# Substitutions in a nanobody against protein N-terminal glutamine amidohydrolase

The target is protein N-terminal glutamine amidohydrolase from a Planctomycetota bacterium.

Target sequence: MTARHGFDYQPFYCEENVWRWCQHPRVRGEEILVAVIANALGMVRCRQQRASGAQPFVDWDYHVVGFARWAGGWSAWDFDSAFGLPASALEYLSGTFSADDAPELRPTFRVMSGALYVRALKSDRSHMRHRDGRWLQEPPEWAAPDAGSHTLEDLIDMERSDPGEVVDLRRLRERLADPPA

Starting nanobody, numbered sequentially along its chain: QVQLVESGGGSVQAGGSLRLSCAASGSTDSIYAMAWFRQAPGKGREGVAVIGFRTSYVDAVKGRFTISQDNAKNTLYLQMNSLKPEDTAMYYCAAETEYSGGRSGMRPSNSDYWGQGTQVTVSS

A model of the two together, with the target as the first chain:
Amino acid sequence: MTARHGFDYQPFYCEENVWRWCQHPRVRGEEILVAVIANALGMVRCRQQRASGAQPFVDWDYHVVGFARWAGGWSAWDFDSAFGLPASALEYLSGTFSADDAPELRPTFRVMSGALYVRALKSDRSHMRHRDGRWLQEPPEWAAPDAGSHTLEDLIDMERSDPGEVVDLRRLRERLADPPA
Amino acid sequence: QVQLVESGGGSVQAGGSLRLSCAASGSTDSIYAMAWFRQAPGKGREGVAVIGFRTSYVDAVKGRFTISQDNAKNTLYLQMNSLKPEDTAMYYCAAETEYSGGRSGMRPSNSDYWGQGTQVTVSS
């Protein structure tokens, strides 16, 4: 799969899918947020994921999703979600994450503006290679984000205070429920 | 084809330390992550720590155990400090060679290769 609804898409490269989404002509002029999703265990339980097959969830090592403020509400842009592209943000959060999951499987979110995410994500894709240099999963055909350095692990590390703001699911729901001024 | 051999287990008093080693041989370049698991008598095998793209620990050992590796020697280590009687278990080294995203070394089904185990016994 190389596209979804006219947006570029590469399986397993969620950070780059959202990085390109932020810059798409239909999106880049809008009020958008990006959430990097992780936890200390490297197993964030996500329901309603196309990659789960017959299972009710996928435990992602990390994940990245976009949110866009369109006409009267926030929409969620999870390129791997079974909810559709986009979905209502609050419905997406409620269907994807559960407060009943064991604490170590629950998400933490690093939330930032789309503009900040585009500047902050730098990847040489080294995290996707075997020790012998073979790809763990085939990379996108587009150029890697600013491959002179590599910041992905910093974005995933929820002990770091920068960039953006680190929040839990309750706080993210509150932020996405508030109408803009 | 990866072979894993653990060593460094033994008996120690509570509060003591042990360092486990795991020597990897064979097609070690195919490994992308390694992990330690443990199994207490009558219990299932459970994850302890994983090292790969990121390093992760279960809460029960955070701050006390440190996973590390020396890729030049193809050796995985687990430094275990402030040991408690509940840490008593057979400890297994494991390796992952297939990546599918959304996978962590904390589930036994994620690992393709296993060592024979080394016993750790912590007396009170």
């Amino acid at each position: 799969m190389t596209a979804r609804h006219g947006f570029d898409y590469q399986p397993f490269y969620c950070e780059e899918n959202v990085w390109r989404w932020c810059q798409h002509p239909r999106v880049r002029g809008e009020e958008i947020l990006v959430a990097v999703i992780a936890n200390a265990l490297g197993m964030v339980r996500c329901r309603q994921q196309r990659a789960s097959g017959a299972q009710p969830f996928v435990d992602w090592d990390y994940h990245v999703v976009g949110f866009a403020r369109w006409a009267g509400g926030w929409s969620a842009w999870d390129f791997d979600s079974a909810f559709g592209l986009p979905a209502s943000a609050l419905e997406y959060l409620s269907g994807t994450f559960s407060a009943d999951d064991a604490p170590e499987l629950r998400p933490t979110f690093r939330v930032m503006s789309g503009a900040l995410y585009v500047r902050a994500l730098k990847s040489d894709r080294s995290h996707m290679r075997h020790r012998d240099g073979r790809w763990l999963q085939e990379p996108p055909e587009w150029a890697a984000p600013d491959a002179g350095s590599h910041t992905l692990e910093d974005l995933i590390d929820m002990e770091r205070s920068d960039p953006g703001e680190v929040v839990d699911l309750r706080r993210l729901r509150e932020r996405l429920a508030d109408p803009p001024a | 084809q990866v072979q894993l051999v653990e060593s460094g287990g033994g008996s120690v008093q509570a509060g003591g330390s042990l360092r486990l080693s795991c020597a990897a041989s064979g097609s070690t370049d195919s490994i992308y992550a390694m992990a330690w698991f443990r199994q207490a008598p009558g219990k299932g095998r459970e994850g302890v720590a994983v090292i790969g793209f990121r390093t992760s620990y279960v809460d029960a050992v955070k701050g006390r155990f440190t996973i590390s590796q020396d890729n030049a020697k193809n050796t995985l280590y687990l430094q275990m400090n402030s040991l408690k009687p509940e840490d008593t278990a057979m400890y297994y080294c494991a390796a992952e060679t297939e990546y599918s995203g959304g996978r962590s070394g904390m589930r036994p089904s994620n690992s393709d290769y296993w060592g024979q185990g080394t016993q750790v016994t912590v007396s009170s």

Every structure and outcome here is a computed prediction, and none rests on a binding measurement.

## Candidate 1: R107->Y

R107->Y, in CDR3, scores below the baseline, which for now is the starting nanobody. The arginine lies against the target's M43 and forms a salt bridge with its D59, despite the like charge of target R45 nearby. Tyrosine cannot supply that charge pairing, which may explain the drop, but its position is too uncertain to describe new contacts. R107 stays.

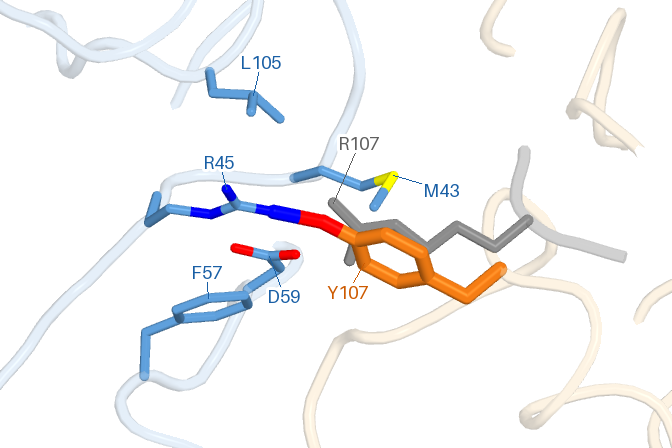
R107->Y near target M43, R45 and D59, with the old side chain in gray, the new one in orange and target residues in blue. Each close-up shows one of several predicted models, with close polar atoms joined by dashes; the text follows the consensus of the predictions, so the two can differ.

## Candidate 2: S104->N

With S104->N, also in CDR3, the candidate scores level with the baseline. Serine rests against target M43, whereas asparagine only grazes it. Elsewhere, the backbone of binder I31 gains a hydrogen bond to target R131. These small shifts bring no net benefit, and serine is kept.

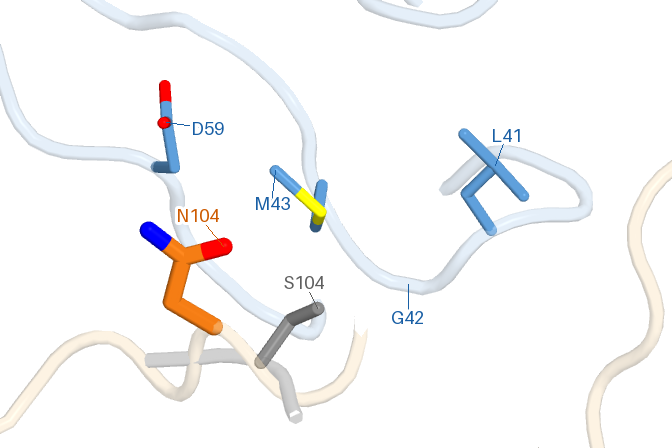
S104->N beside target L41, G42, M43 and D59.

## Candidate 3: D29->G

D29->G, in CDR1, scores far above the baseline. The aspartate sat against target D132, placing like charges together. Glycine instead makes backbone-to-backbone hydrogen bonds with target R131 and D132, and binder I31 pairs with the R131 backbone too. Having no side chain and unusual backbone freedom, glycine plausibly lets the loops fit closely.

Farther away, binder R54 and K62 gain salt bridges to target D61 and E159 respectively, while binder S104 loses its contact with target M43. This candidate becomes the baseline.

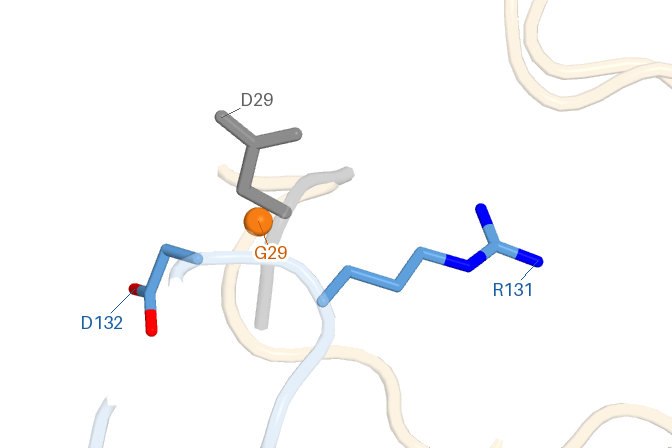
D29->G next to target R131 and D132.

## Candidate 4: G29->S

Placing serine at the same position, G29->S, scores far below the new baseline. Serine leans on target D132 without glycine's backbone hydrogen bonds. Binder I31 loses its pairing with target R131, and binder R54 and R103 lose their links to target D61 and Y62. Serine is neutral, so removing a negative charge is probably not all that glycine achieves. G29 remains.

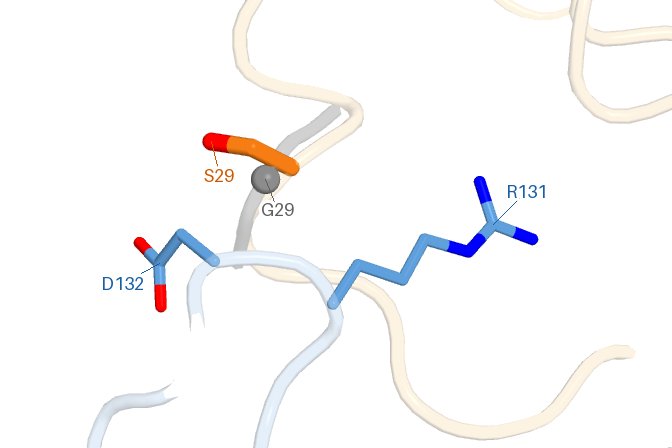
G29->S with target R131 and D132.

## Candidate 5: F53->R

The CDR2 substitution F53->R scores far below the baseline. Phenylalanine nestles among target Y62 and H127 and the helix residues E153 and I156. Arginine lies along target S126 and H127 instead, forming no salt bridge with E153. A flexible, charged side chain seems a poor replacement for a flat nonpolar ring here, and F53 is retained.

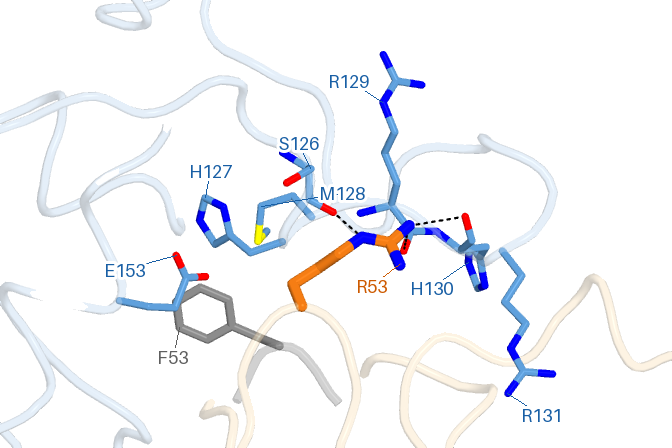
F53->R near target S126, H127 and E153.

## Candidate 6: F53->I

F53->I scores below the baseline, though by less than arginine does. Isoleucine only brushes target D61, H127 and E153, giving up the ring's close fit against Y62 and I156. Binder R54, Y99 and R103 also lose contacts with target D61, F12 and Y62 respectively. Hydrophobicity alone appears insufficient without the ring's reach and shape, so phenylalanine stays.

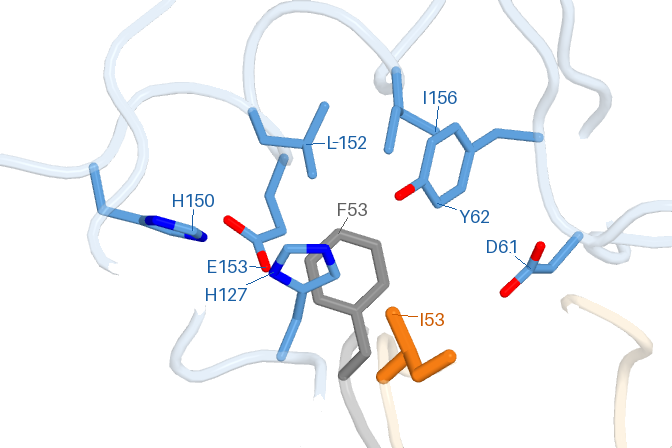
F53->I among target D61, Y62, H127, E153 and I156.

## Candidate 7: G29->A

Back in CDR1, G29->A scores far below the baseline. Alanine's methyl group meets target D132, the backbone hydrogen bonds from this position are absent, and binder R54 loses its salt bridge to target D61. That so small an addition costs so much suggests either tight space or a backbone shape that suits glycine. The baseline is unchanged.

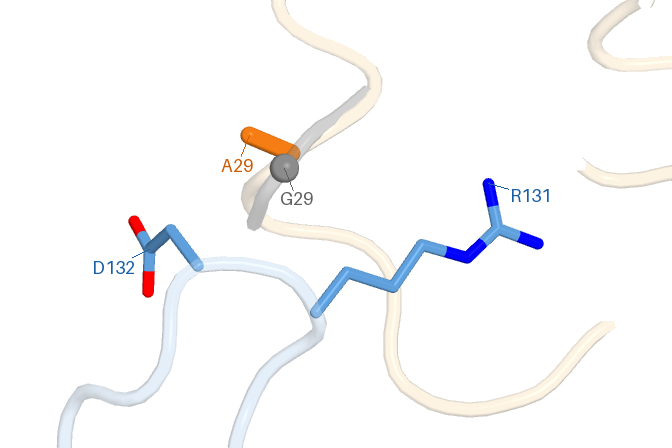
G29->A beside target R131 and D132.

## Candidate 8: S56->I

S56->I, in CDR2, scores above the baseline. Serine donates a hydrogen bond to the backbone of target A40, and isoleucine trades this for nonpolar contact with the neighbouring L41. The backbone of binder Y99 also picks up a hydrogen bond to target Q137. Covering a leucine may be worth more here than a hydrogen bond that water could equally supply. I56 joins G29 in the baseline.

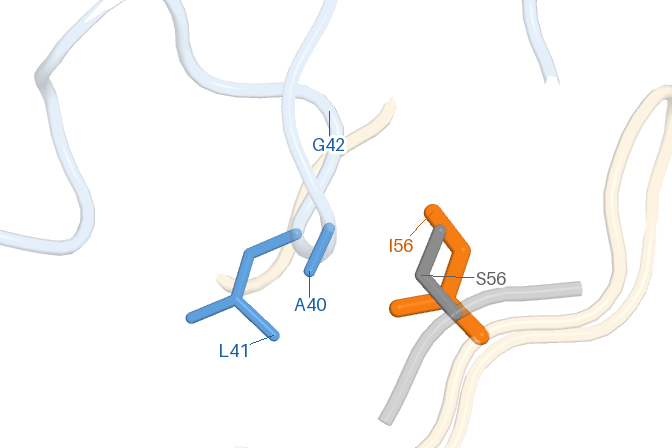
S56->I alongside target A40, L41 and G42.

## Candidate 9: G29->S

Repeated with I56 in place, G29->S again scores far below the baseline. This time serine keeps the backbone hydrogen bonds to target R131 and D132, adding a side-chain contact with D132. Losing those bonds therefore cannot be the general explanation for the penalty. Crowding or backbone strain is possible, though the contacts do not establish either. Glycine is kept.

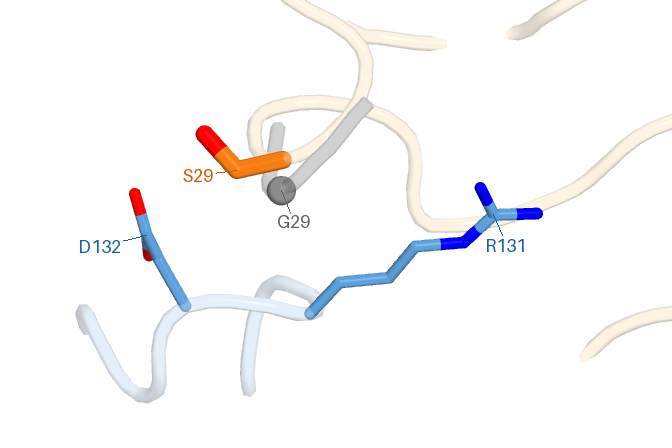
G29->S, on the I56 background, near target R131 and D132.

## Candidate 10: R54->V

For R54->V, in CDR2, the candidate scores far below the baseline. In this baseline the arginine rests against target I156, and in earlier models it also reaches target D61. Short, uncharged valine is probably ill suited to either role, but it cannot be placed reliably, so the explanation is tentative. R54 stays.

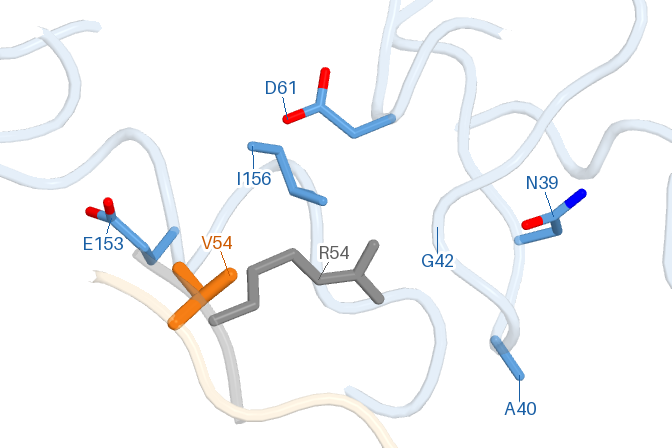
R54->V near target N39, D61 and I156.

## Candidate 11: G29->D

Restoring the original aspartate, G29->D, scores far below the baseline. Its carboxylate again lies against the like-charged target D132, and binder positions 29 and 31 both lose their backbone pairing with that loop. Repulsion may add to the cost, although neutral side chains also fare badly here. The advantage of glycine holds with I56 present, and it remains.

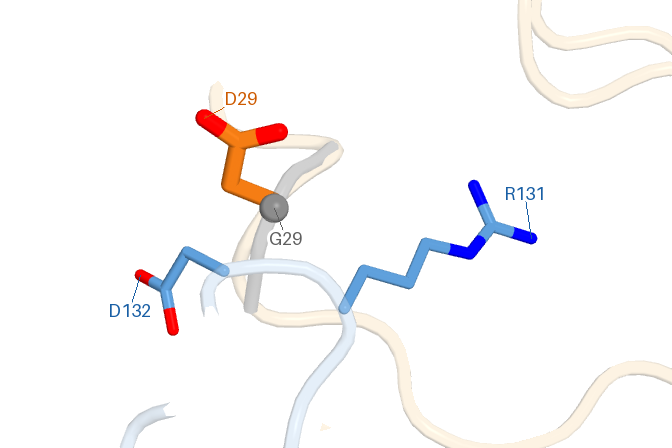
G29->D against target R131 and D132.

## Candidate 12: Y57->L

Y57->L, in CDR2, scores about even with the baseline. Tyrosine and leucine each make only glancing contact with target L41. Although it is next in sequence to binder I56, this side chain seems to contribute little to the interface. The substitution is not carried forward.

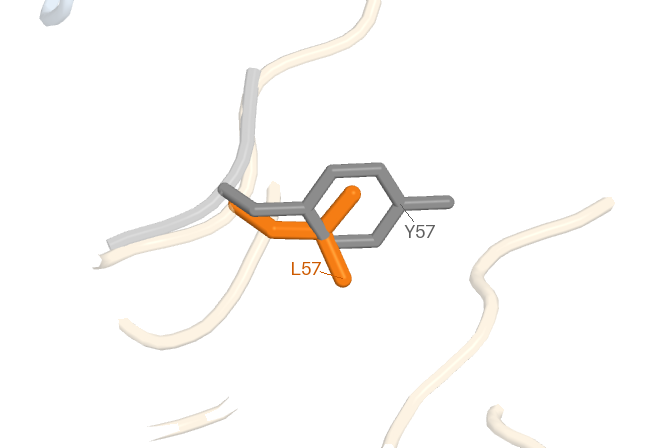
Y57->L, with no target residue close enough to be drawn.

## Candidate 13: G101->R

In CDR3, G101->R scores much the same as the baseline. Glycine skims target F12 and W60, and arginine extends this faint contact to target A51 and V58 without forming a salt bridge or hydrogen bond. There appears to be room for a large side chain, but little for this one to grip. G101 is retained.

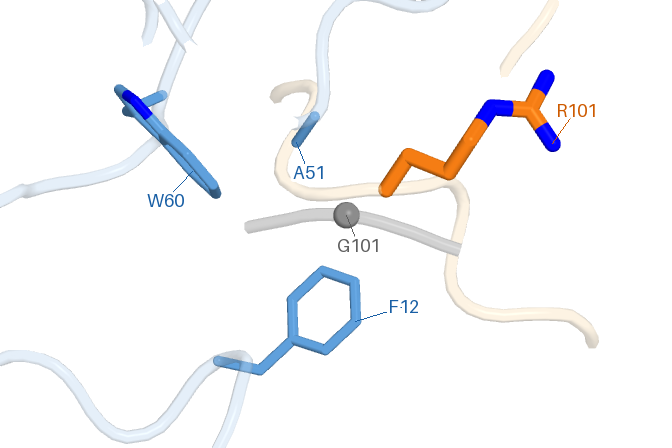
G101->R near target F12, A51 and W60.

## Candidate 14: G52->R

G52->R, in CDR2, scores above the baseline. Glycine has no persistent contact with the target, whereas arginine forms a salt bridge with target D61 and a hydrogen bond to the backbone of target H127. Its long side chain thus brings a positive charge to acceptors that glycine cannot reach, the likely source of the gain.

Other contacts shift too. Binder V58 settles against target L41, binder R103 bonds to the backbone of target A51, and binder S104 pairs backbones with target D59, while binder Y99 loses its hydrogen bond to target Q137. R52 enters the baseline alongside G29 and I56.

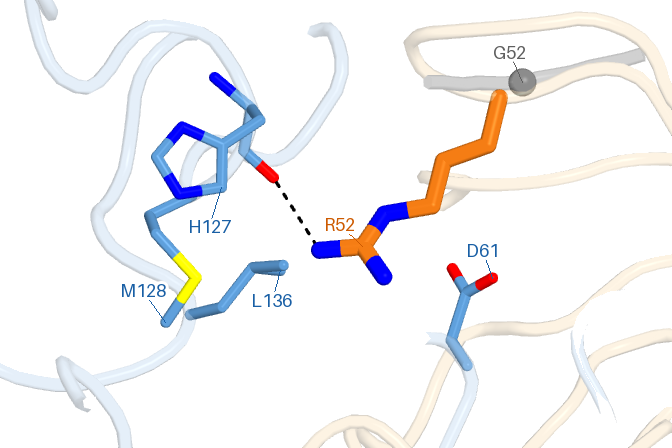
G52->R among target D61, H127, M128 and L136.

## Candidate 15: T97->P

The CDR3 substitution T97->P scores far below the baseline. Both residues make only marginal contact with target H130, so direct contacts do not explain the result. Proline restricts the backbone and lacks an amide hydrogen, which could reshape the loop.

Consistent with a wider shift, binder I31, R52 and V58 lose links to target R131, H127 and L41 respectively. New hydrogen bonds from binder Y99 and S104 do not make up the difference, and T97 stays.

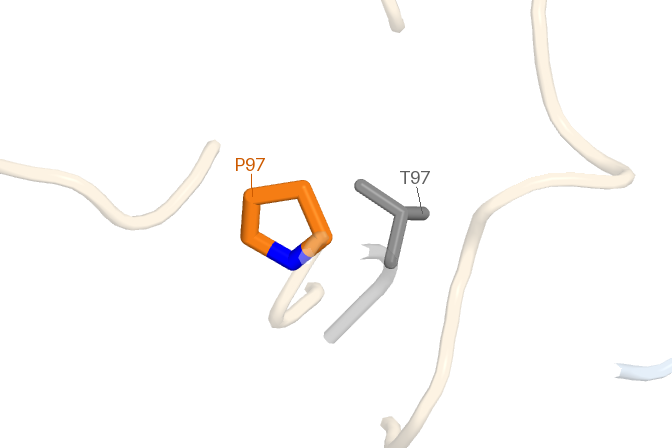
T97->P, with no target residue near enough to appear.

## Candidate 16: G29->E

G29->E scores far below the baseline. Glutamate preserves the backbone hydrogen bonds to target R131 and D132, but sets an acidic side chain against D132. Elsewhere, binder V58 loses contact with target L41, and binder S104 with target G42 and M43. As with serine on the I56 background, intact local bonds do not rescue the candidate. Glycine remains.

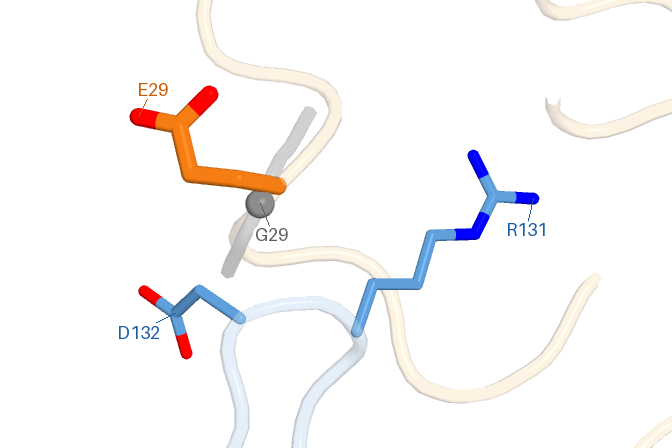
G29->E beside target R131 and D132.

## Candidate 17: G29->L

With G29->L, the candidate scores below the baseline. Leucine keeps the backbone bond to target R131 but swaps the one to D132 for side-chain contact. Binder I31 loses its backbone pairing with R131, while binder Y32 gains contact with target H130. The penalty is milder than for alanine or serine, so bulk alone does not account for the pattern, and glycine's backbone freedom may matter more. G29 is kept.

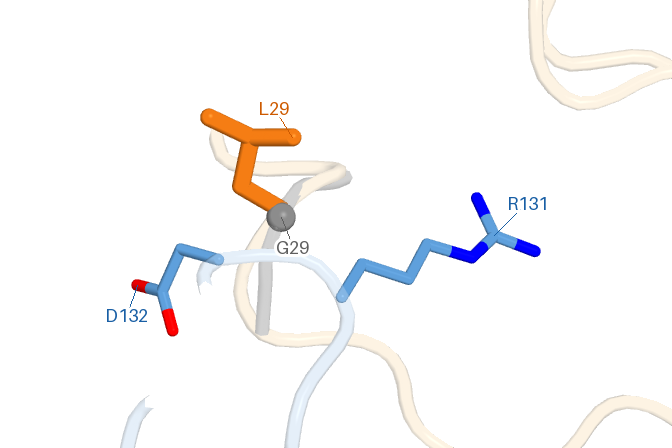
G29->L next to target R131 and D132.

## The final design

The best design overall is candidate 14, carrying D29->G + G52->R + S56->I. It scores far above the starting nanobody, and its interface is predicted with confidence.

Final sequence: QVQLVESGGGSVQAGGSLRLSCAASGSTGSIYAMAWFRQAPGKGREGVAVIRFRTIYVDAVKGRFTISQDNAKNTLYLQMNSLKPEDTAMYYCAAETEYSGGRSGMRPSNSDYWGQGTQVTVSS

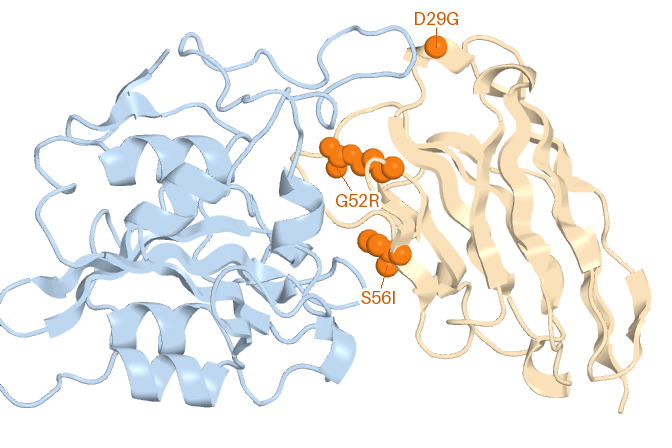
The whole final complex, with the target in pale blue, the binder in pale orange and the side chains that differ from the start as orange spheres.

## What this target wants from a binder

The predictions favor a CDR1 that meets the target's H130 to D132 loop through its backbone, using binder positions 29 to 31. Position 29 wants glycine: aspartate, glutamate, serine, alanine and leucine all score lower, even where backbone hydrogen bonds survive.

In CDR2, they favor arginines at 52 and 54, both pairing with target D61 in the final model. Between them, phenylalanine at 53 fits against target Y62, H127, E153 and I156. Nonpolar isoleucine at 56 covers target L41, assisted by binder V58.

In CDR3, the predictions support keeping R107 opposite target D59. The final model also has binder Y99 against target F12, M128, L136 and Q137, binder M106 against target M43, and binder G102 and S104 pairing backbones with target D61 and D59. Of these supporting positions only 104 is varied, and asparagine there makes little difference, as do leucine at 57 and arginine at 101.

The changes predicted to be worth avoiding are adding a side chain at 29, replacing the ring at 53 with arginine or isoleucine, shortening R54 to valine, exchanging R107 for tyrosine, and putting proline at 97.